Student: What is the target, and where does the binder sit?

Tutor: It is a WapI family immunity protein from Leptospira levettii. The site combines aromatic and acidic side chains from helices, strands and loops. Every structure and binding verdict here comes from computation, not from experiment.

Student: The target sequence is: MIEFHSEQTNQSFLLKALGYQFPNGNESDFDDNWLNFEIEFRQDDQVSKKIDPLLLTWECIELSNWVLDFFSLPVGEKIMNLENTLCFTKREFGLDITETNIRIQIHKSLISFPIDTEEAVLDFQITESECLKISEAFGQILHSFPIVSKG

The starting minibinder, 84 residues long, is: PSERYREIERELLALIEKLRPQMSPELLARIERALEAVRRGIDFEEAMDDLWRFYRDNEPEEPLSRNDFQHILYLLQERYKEAQ

Predicted complex (target, then binder):
């Protein structure tokens, strides 16, 4: 499970892979790689929880690699899922080099309550150790749900 | 261009032709703009952003299924990556 927590702001963001969208594996090389995720976040004393076929199997690899290299990325570097409903951005604060800001933008289609804006925005301060844990969490999804190839 | 580049474009064009009857004129125009952006190597990010937002904002009214739309998006992105 991918987890971001901030006790200071009482905010969290959680991703949990639930399984293939098409568990019988009979659609196509593309469609059989969609994974259903439970997407949960807490902000301003509200909790959103929603299920969506958020990521393809290989997008989990791309996210794993991106976050693994997070501290080496240029400020402003971002990664998003295919539909751009979830976006991670590096935002660096210059005062403490052991922590770097990661911004998570969540499109309203993934949010279980009405909002007046197009997206929710969460900011977390993360360390290299936390990047390693998050990268491993994305990579471990492939152990349960490997890339489907029919050739 | 690589063999993969040509294979991706052929697959993309075949998919667009197969799915054309299920597309609104506005959706098709945006897909064609994204394809043109891929071929010219300019404005790809802008064209893809416009395409993503249009489909999402109009999904209930679009006959094209989300999964088929996602397949088109994927092939456009792969074609762009191979042109880099």

On the binder's fourth helix, Tyr74 rests against target Phe30, Trp58 and Leu82. Does Y74L help or hurt?

Tutor: It hurts predicted binding badly, leaving no reliable placement. Leucine probably cannot cover this hydrophobic patch as a ring does.

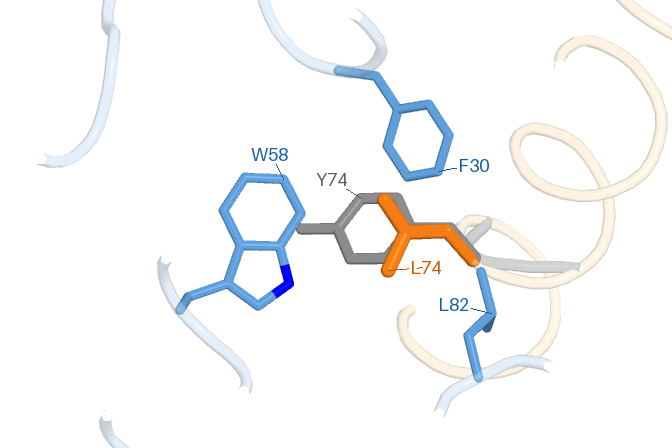
Y74L is overlaid on the earlier pose, with the old side chain gray, the new one orange, and target Phe30, Trp58 and Leu82 blue. Throughout, dashed lines are the polar contacts of just the one model drawn; the description keeps to bonds found in a majority of the models.

Student: Binder Gln70 touches target Trp34 and hydrogen-bonds to Glu83. Does Q70M weaken or strengthen binding?

Tutor: Neither; the prediction is steady. Methionine meets target Trp34, Leu82 and Glu83, perhaps offsetting the lost hydrogen bond and contacts lost by binder Arg66, Asn67 and Leu73.

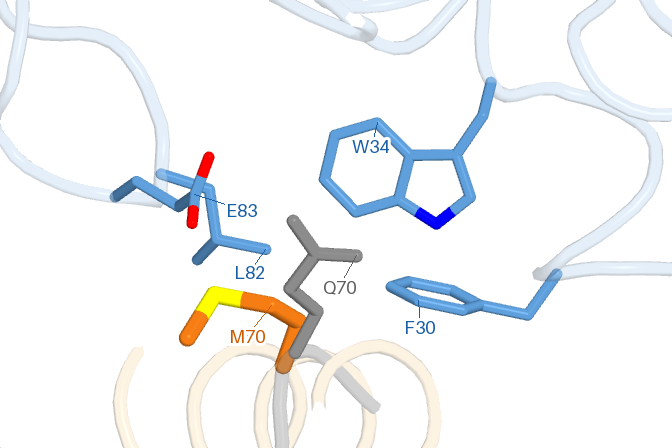
Q70M is shown with target Phe30, Trp34, Leu82 and Glu83.

Student: Binder Arg66 forms salt bridges with target Asp52 and Glu83. What does R66N bring?

Tutor: Decline, and a steep predicted one. The pose becomes uncertain, probably because short, neutral asparagine cannot bridge those acids.

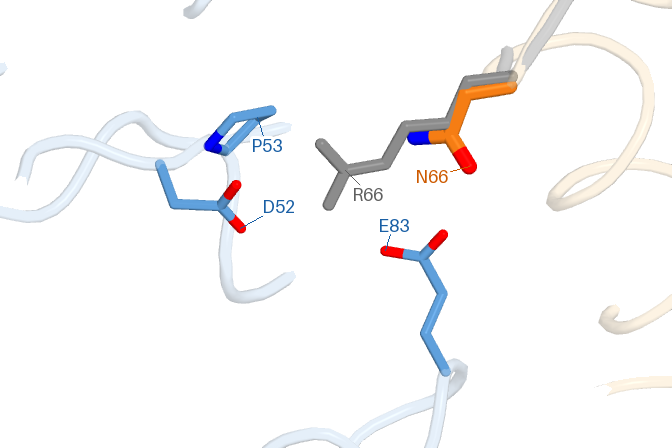
R66N is overlaid on the earlier pose beside target Asp52, Pro53 and Glu83.

Student: Binder Gln77 only grazes target Leu82. Would Q77L strengthen the grip?

Tutor: No, it weakens the modelled grip, and no dependable pose emerges. So faint an original contact hardly explains that.

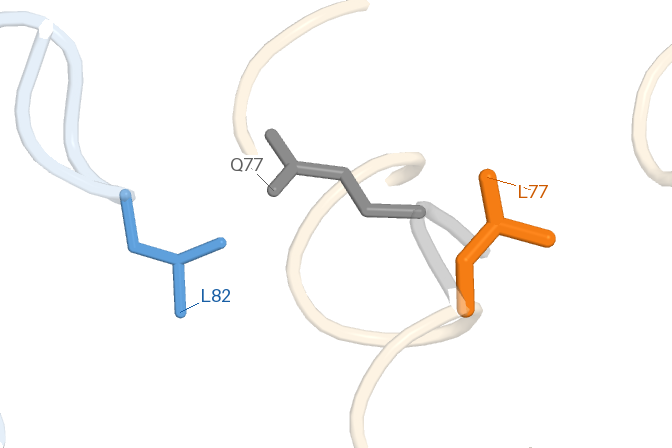
Q77L appears beside target Leu82.

Student: On the third helix, binder Arg56 lies against target Thr85 and His107 and hydrogen-bonds to Ser109. Would you expect R56Y to destabilise the complex?

Tutor: Yes, it is likely much destabilised, with no clear docking. A rigid ring may be unable to mimic arginine's flexible polar reach.

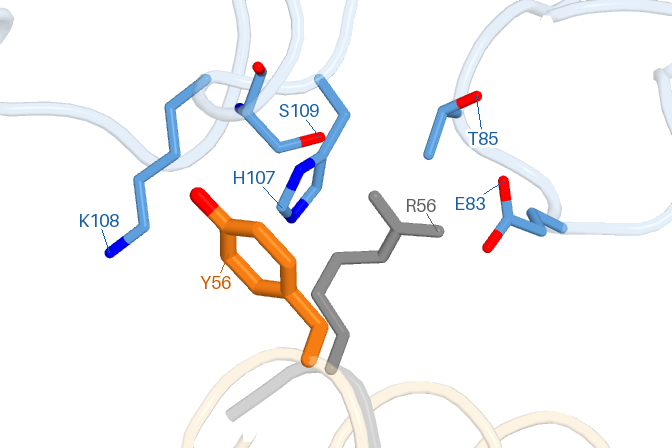
R56Y is shown with target Thr85, His107 and Ser109.

Student: Binder Asn67 hydrogen-bonds to target Gln21 and touches Phe22. Does N67A help or hurt?

Tutor: It hurts greatly in the prediction. The mutant has no trustworthy pose, plausibly because alanine lacks the amide that holds this target loop.

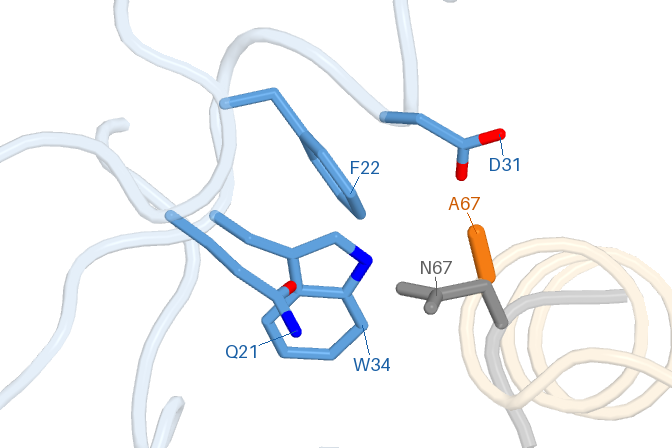
N67A appears with target Gln21, Phe22, Asp31 and Trp34.

Student: Binder Lys81 pairs with target Glu62. Does K81G weaken or strengthen binding?

Tutor: It sharply weakens predicted binding, and the placement is unsure. Losing the salt bridge may matter, though glycine could also loosen the helix.

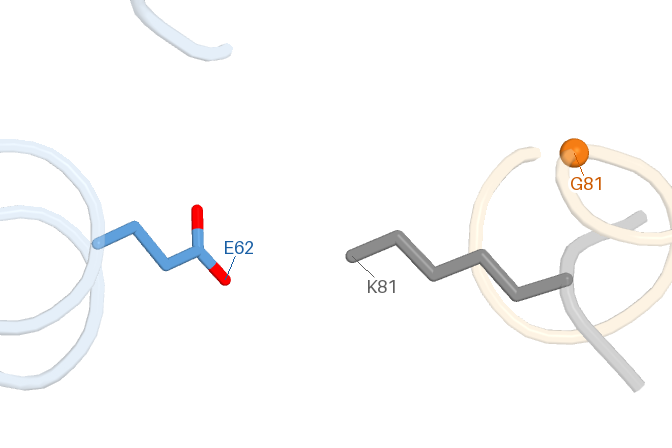
K81G is overlaid on the earlier pose near target Glu62.

Student: Binder Trp52, on the third helix, leans on target Asn84. Which word describes the effect of W52I?

Tutor: Improvement, predicted to be large. Isoleucine touches target Glu83 as well as Asn84, suggesting that a smaller side chain fits this loop better. This mutant replaces the starting design as the current lead.

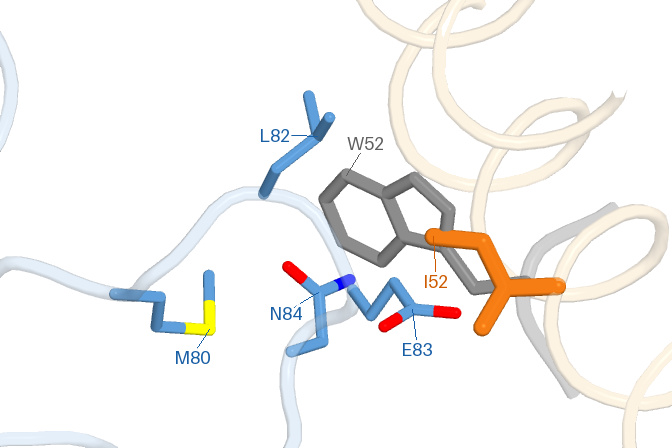
W52I is shown with target Met80, Leu82, Glu83 and Asn84.

Student: Binder Arg53 has no lasting target contact. Would R53K tighten the grip?

Tutor: No, computed binding stays roughly where it was. Lysine finds no partner either, and although binder Asp49 gains a hydrogen bond to target Asn84, the swap is not kept.

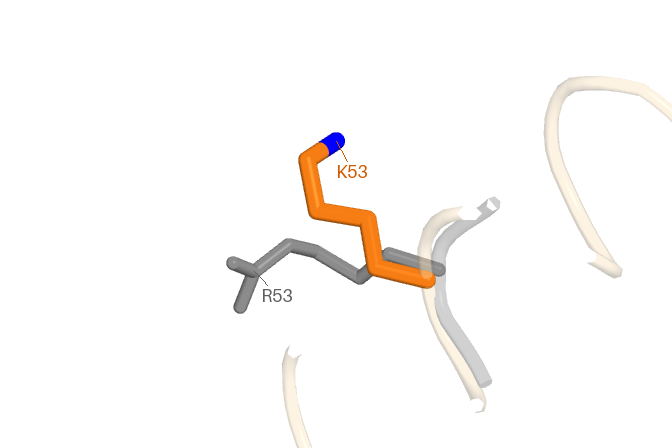
R53K is shown with no target residue close enough to draw.

Student: Would you expect Y74F, at the ring facing target Phe30, Trp58 and Leu82, to destabilise the complex?

Tutor: No, stability likely stays the same. Phenylalanine keeps those contacts, so, given the leucine result, the ring seems to matter and the hydroxyl little. The current lead retains tyrosine.

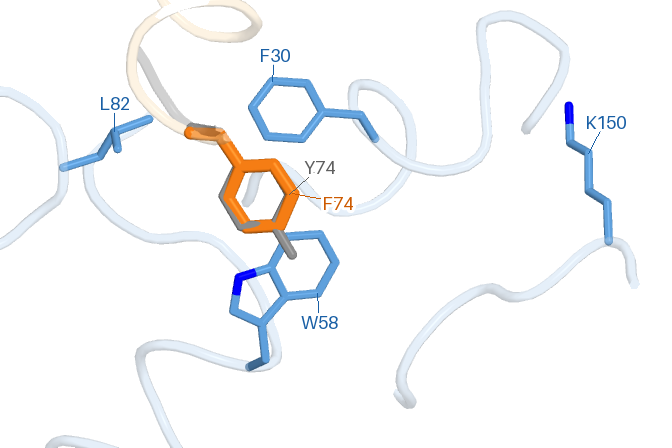
Y74F appears with target Phe30, Trp58 and Leu82.

Student: Binder Ile52 sits against target Glu83 and Asn84. Does I52G help or hurt?

Tutor: It hurts modelled binding severely. Glycine makes no lasting contact, so some side chain seems necessary here. New contacts from binder Asp49 to target Asn84 and from binder Arg66 to target Pro53 do not compensate.

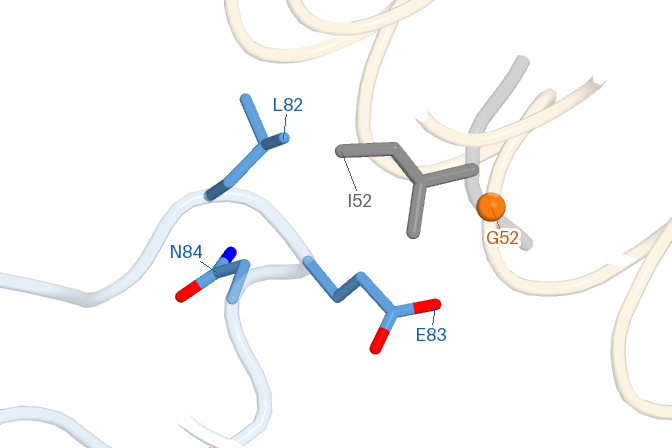
I52G is shown with target Leu82, Glu83 and Asn84.

Student: Binder Leu73 nestles against target Leu82. Does L73G weaken or strengthen binding?

Tutor: It weakens it, by prediction. Glycine scarcely reaches that leucine, and binder Ile52 loses target Glu83. Reduced hydrophobic packing or a floppier helix could be responsible.

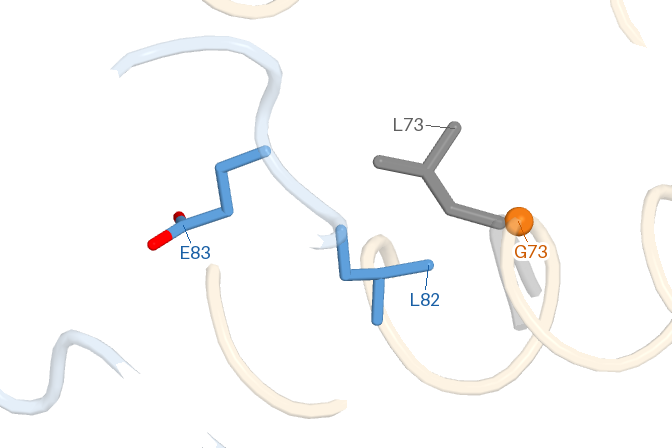
L73G appears beside target Leu82 and Glu83.

Student: And a verdict on I52R, replacing the isoleucine that touches target Glu83 and Asn84?

Tutor: Improvement, as computed. Arginine keeps both contacts and hydrogen-bonds to the backbone of target Leu82, while binder Leu73 gains target Glu83. Its slender stem probably packs while its tip bonds. This becomes the current lead.

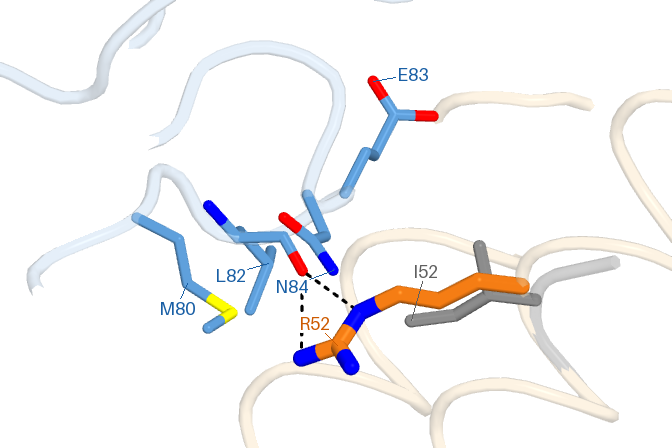
I52R is shown with target Met80, Leu82, Glu83 and Asn84.

Student: With binder Arg52 holding that target loop from Leu82 to Asn84, would R52Y strengthen the grip?

Tutor: No, the expected grip is far weaker, with no convincing pose. Like tryptophan, tyrosine may be too bulky and rigid here.

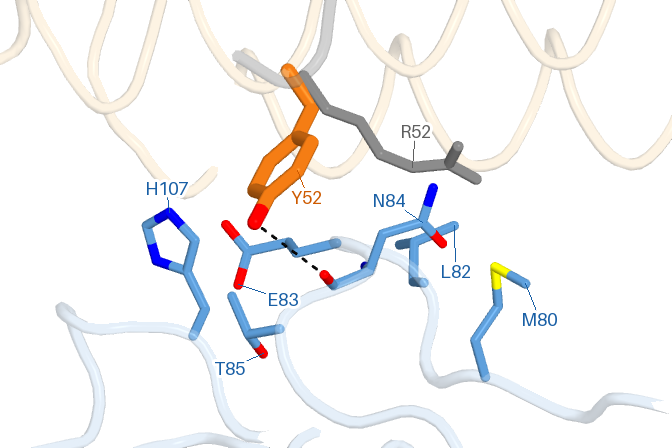
R52Y appears with target Leu82, Glu83, Asn84 and His107.

Student: Binder Gln70 now touches target Phe30 and hydrogen-bonds to Trp34 and Glu83. Would you expect Q70S to destabilise the complex?

Tutor: No, it is likely stabilised. Serine still touches target Trp34 and bonds to Glu83, though binder Asp68 now lies near the like-charged target Asp31. The contacts don't explain the gain; perhaps a smaller residue eases crowding. Ser70 joins Arg52 in the current lead.

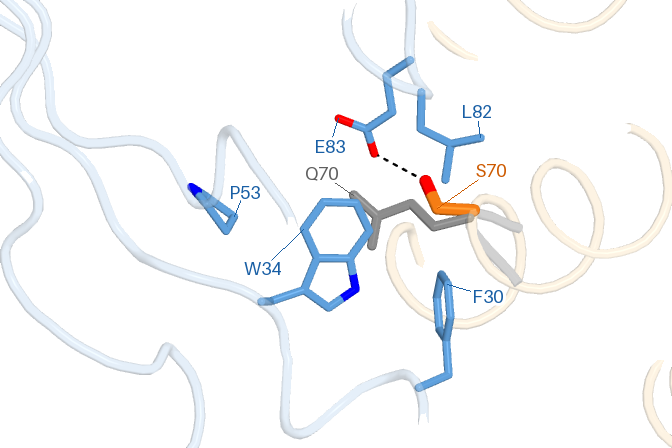
Q70S is shown with target Phe30, Trp34 and Glu83.

Student: Binder Arg56 now hydrogen-bonds to target His107 and the backbone of Glu83. Does R56N help or hurt?

Tutor: It hurts predicted binding. Asparagine merely brushes both residues, probably being too short to keep the bonds.

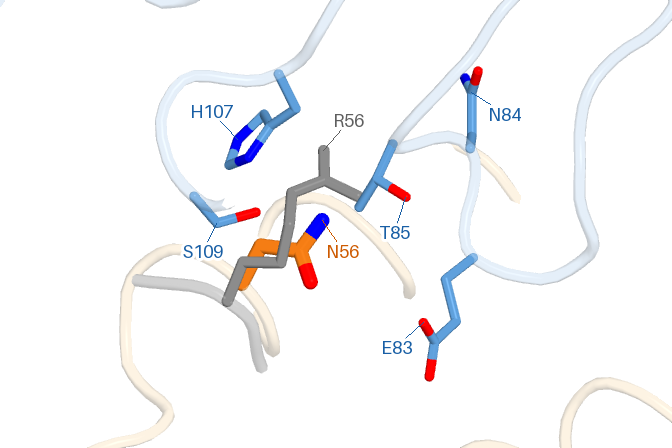
R56N appears with target Glu83, Thr85 and His107.

Student: Binder Arg52 still bonds to target Leu82 and touches Glu83 and Asn84. With Ser70 in the binder, does R52I weaken or strengthen binding?

Tutor: Neither; modelled binding holds, although isoleucine touches only target Asn84. Arginine's earlier advantage may depend on the residue at binder position 70. The current lead keeps arginine.

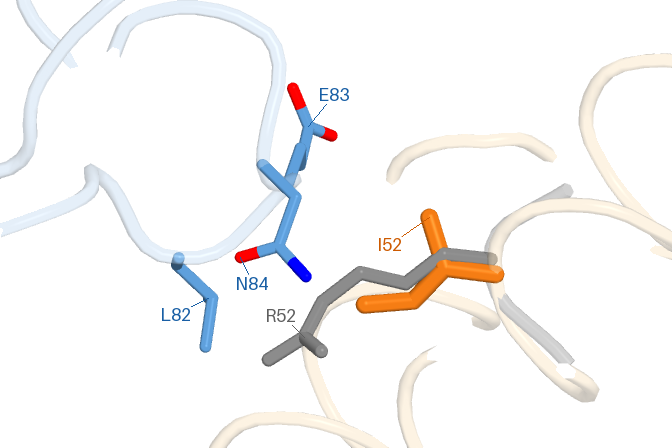
R52I is shown with target Leu82, Glu83 and Asn84.

Student: Binder Gln77 still skims target Leu82. What is the consequence of Q77K?

Tutor: None, to judge by the prediction. Lysine only brushes target Glu62 and Leu82, apparently without a firm salt bridge, so glutamine stays.

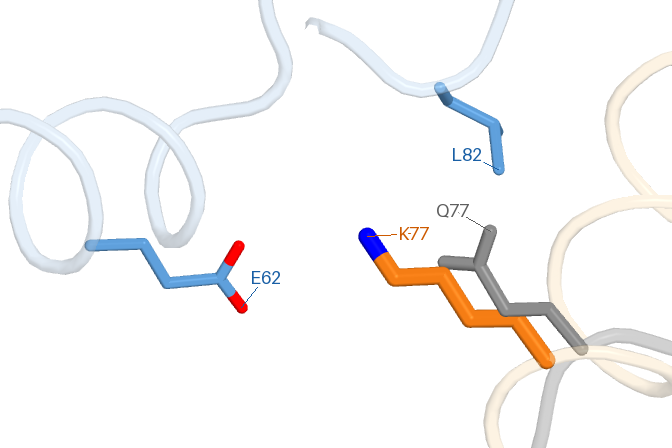
Q77K appears beside target Glu62 and Leu82.

Student: Binder Glu61 makes no persistent target contact. Would E61K strengthen the grip?

Tutor: No, expected binding stays about level. Lysine also lacks a partner, which probably explains why reversing the charge matters little. The swap is not kept.

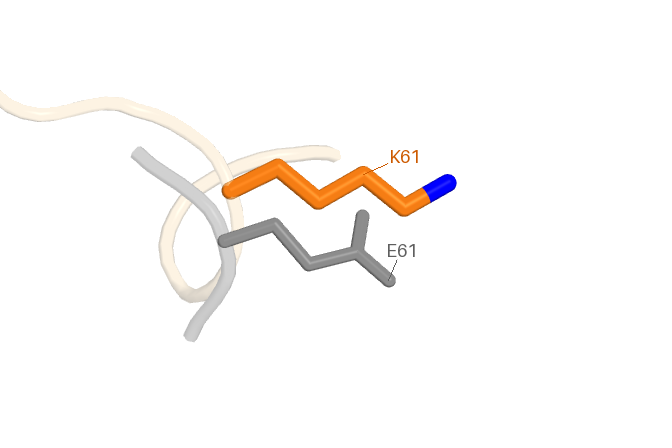
E61K is shown with no target residue close enough to draw.

Student: Which design comes out best overall?

Tutor: The W52R/Q70S mutant, predicted to bind far better than the start, with a confidently modelled interface. Its sequence is: PSERYREIERELLALIEKLRPQMSPELLARIERALEAVRRGIDFEEAMDDLRRFYRDNEPEEPLSRNDFSHILYLLQERYKEAQ

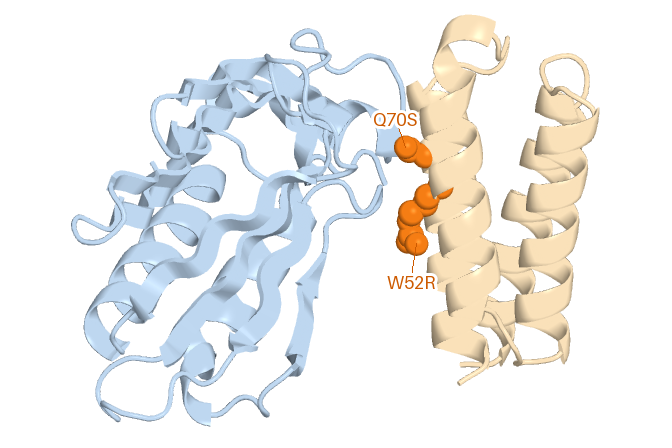
The final complex has the target pale blue and the binder pale orange, with the W52R/Q70S side chains as orange spheres.

Student: So what does this target want from a binder?

Tutor: On the binder's fourth helix, the predictions favor an aromatic ring at 74 for target Phe30, Trp58 and Leu82, with leucine at 73 alongside. They favor arginine at 66 for target Asp52 and Glu83, asparagine at 67 for target Gln21, and a small serine at 70 bonding to target Glu83. Binder His71 also touches target Phe30, but no swap tests it.

On the third helix, they favor arginine's reach at 56, toward target His107, and arginine or isoleucine at 52, against the target loop around Asn84.

They argue against aromatic rings at binder position 52, tyrosine or asparagine at 56, and leucine at 74 or 77. Glycine fares poorly at 52, 73 and 81, so binder Lys81 is worth keeping even though its salt bridge is absent from the final modelled interface.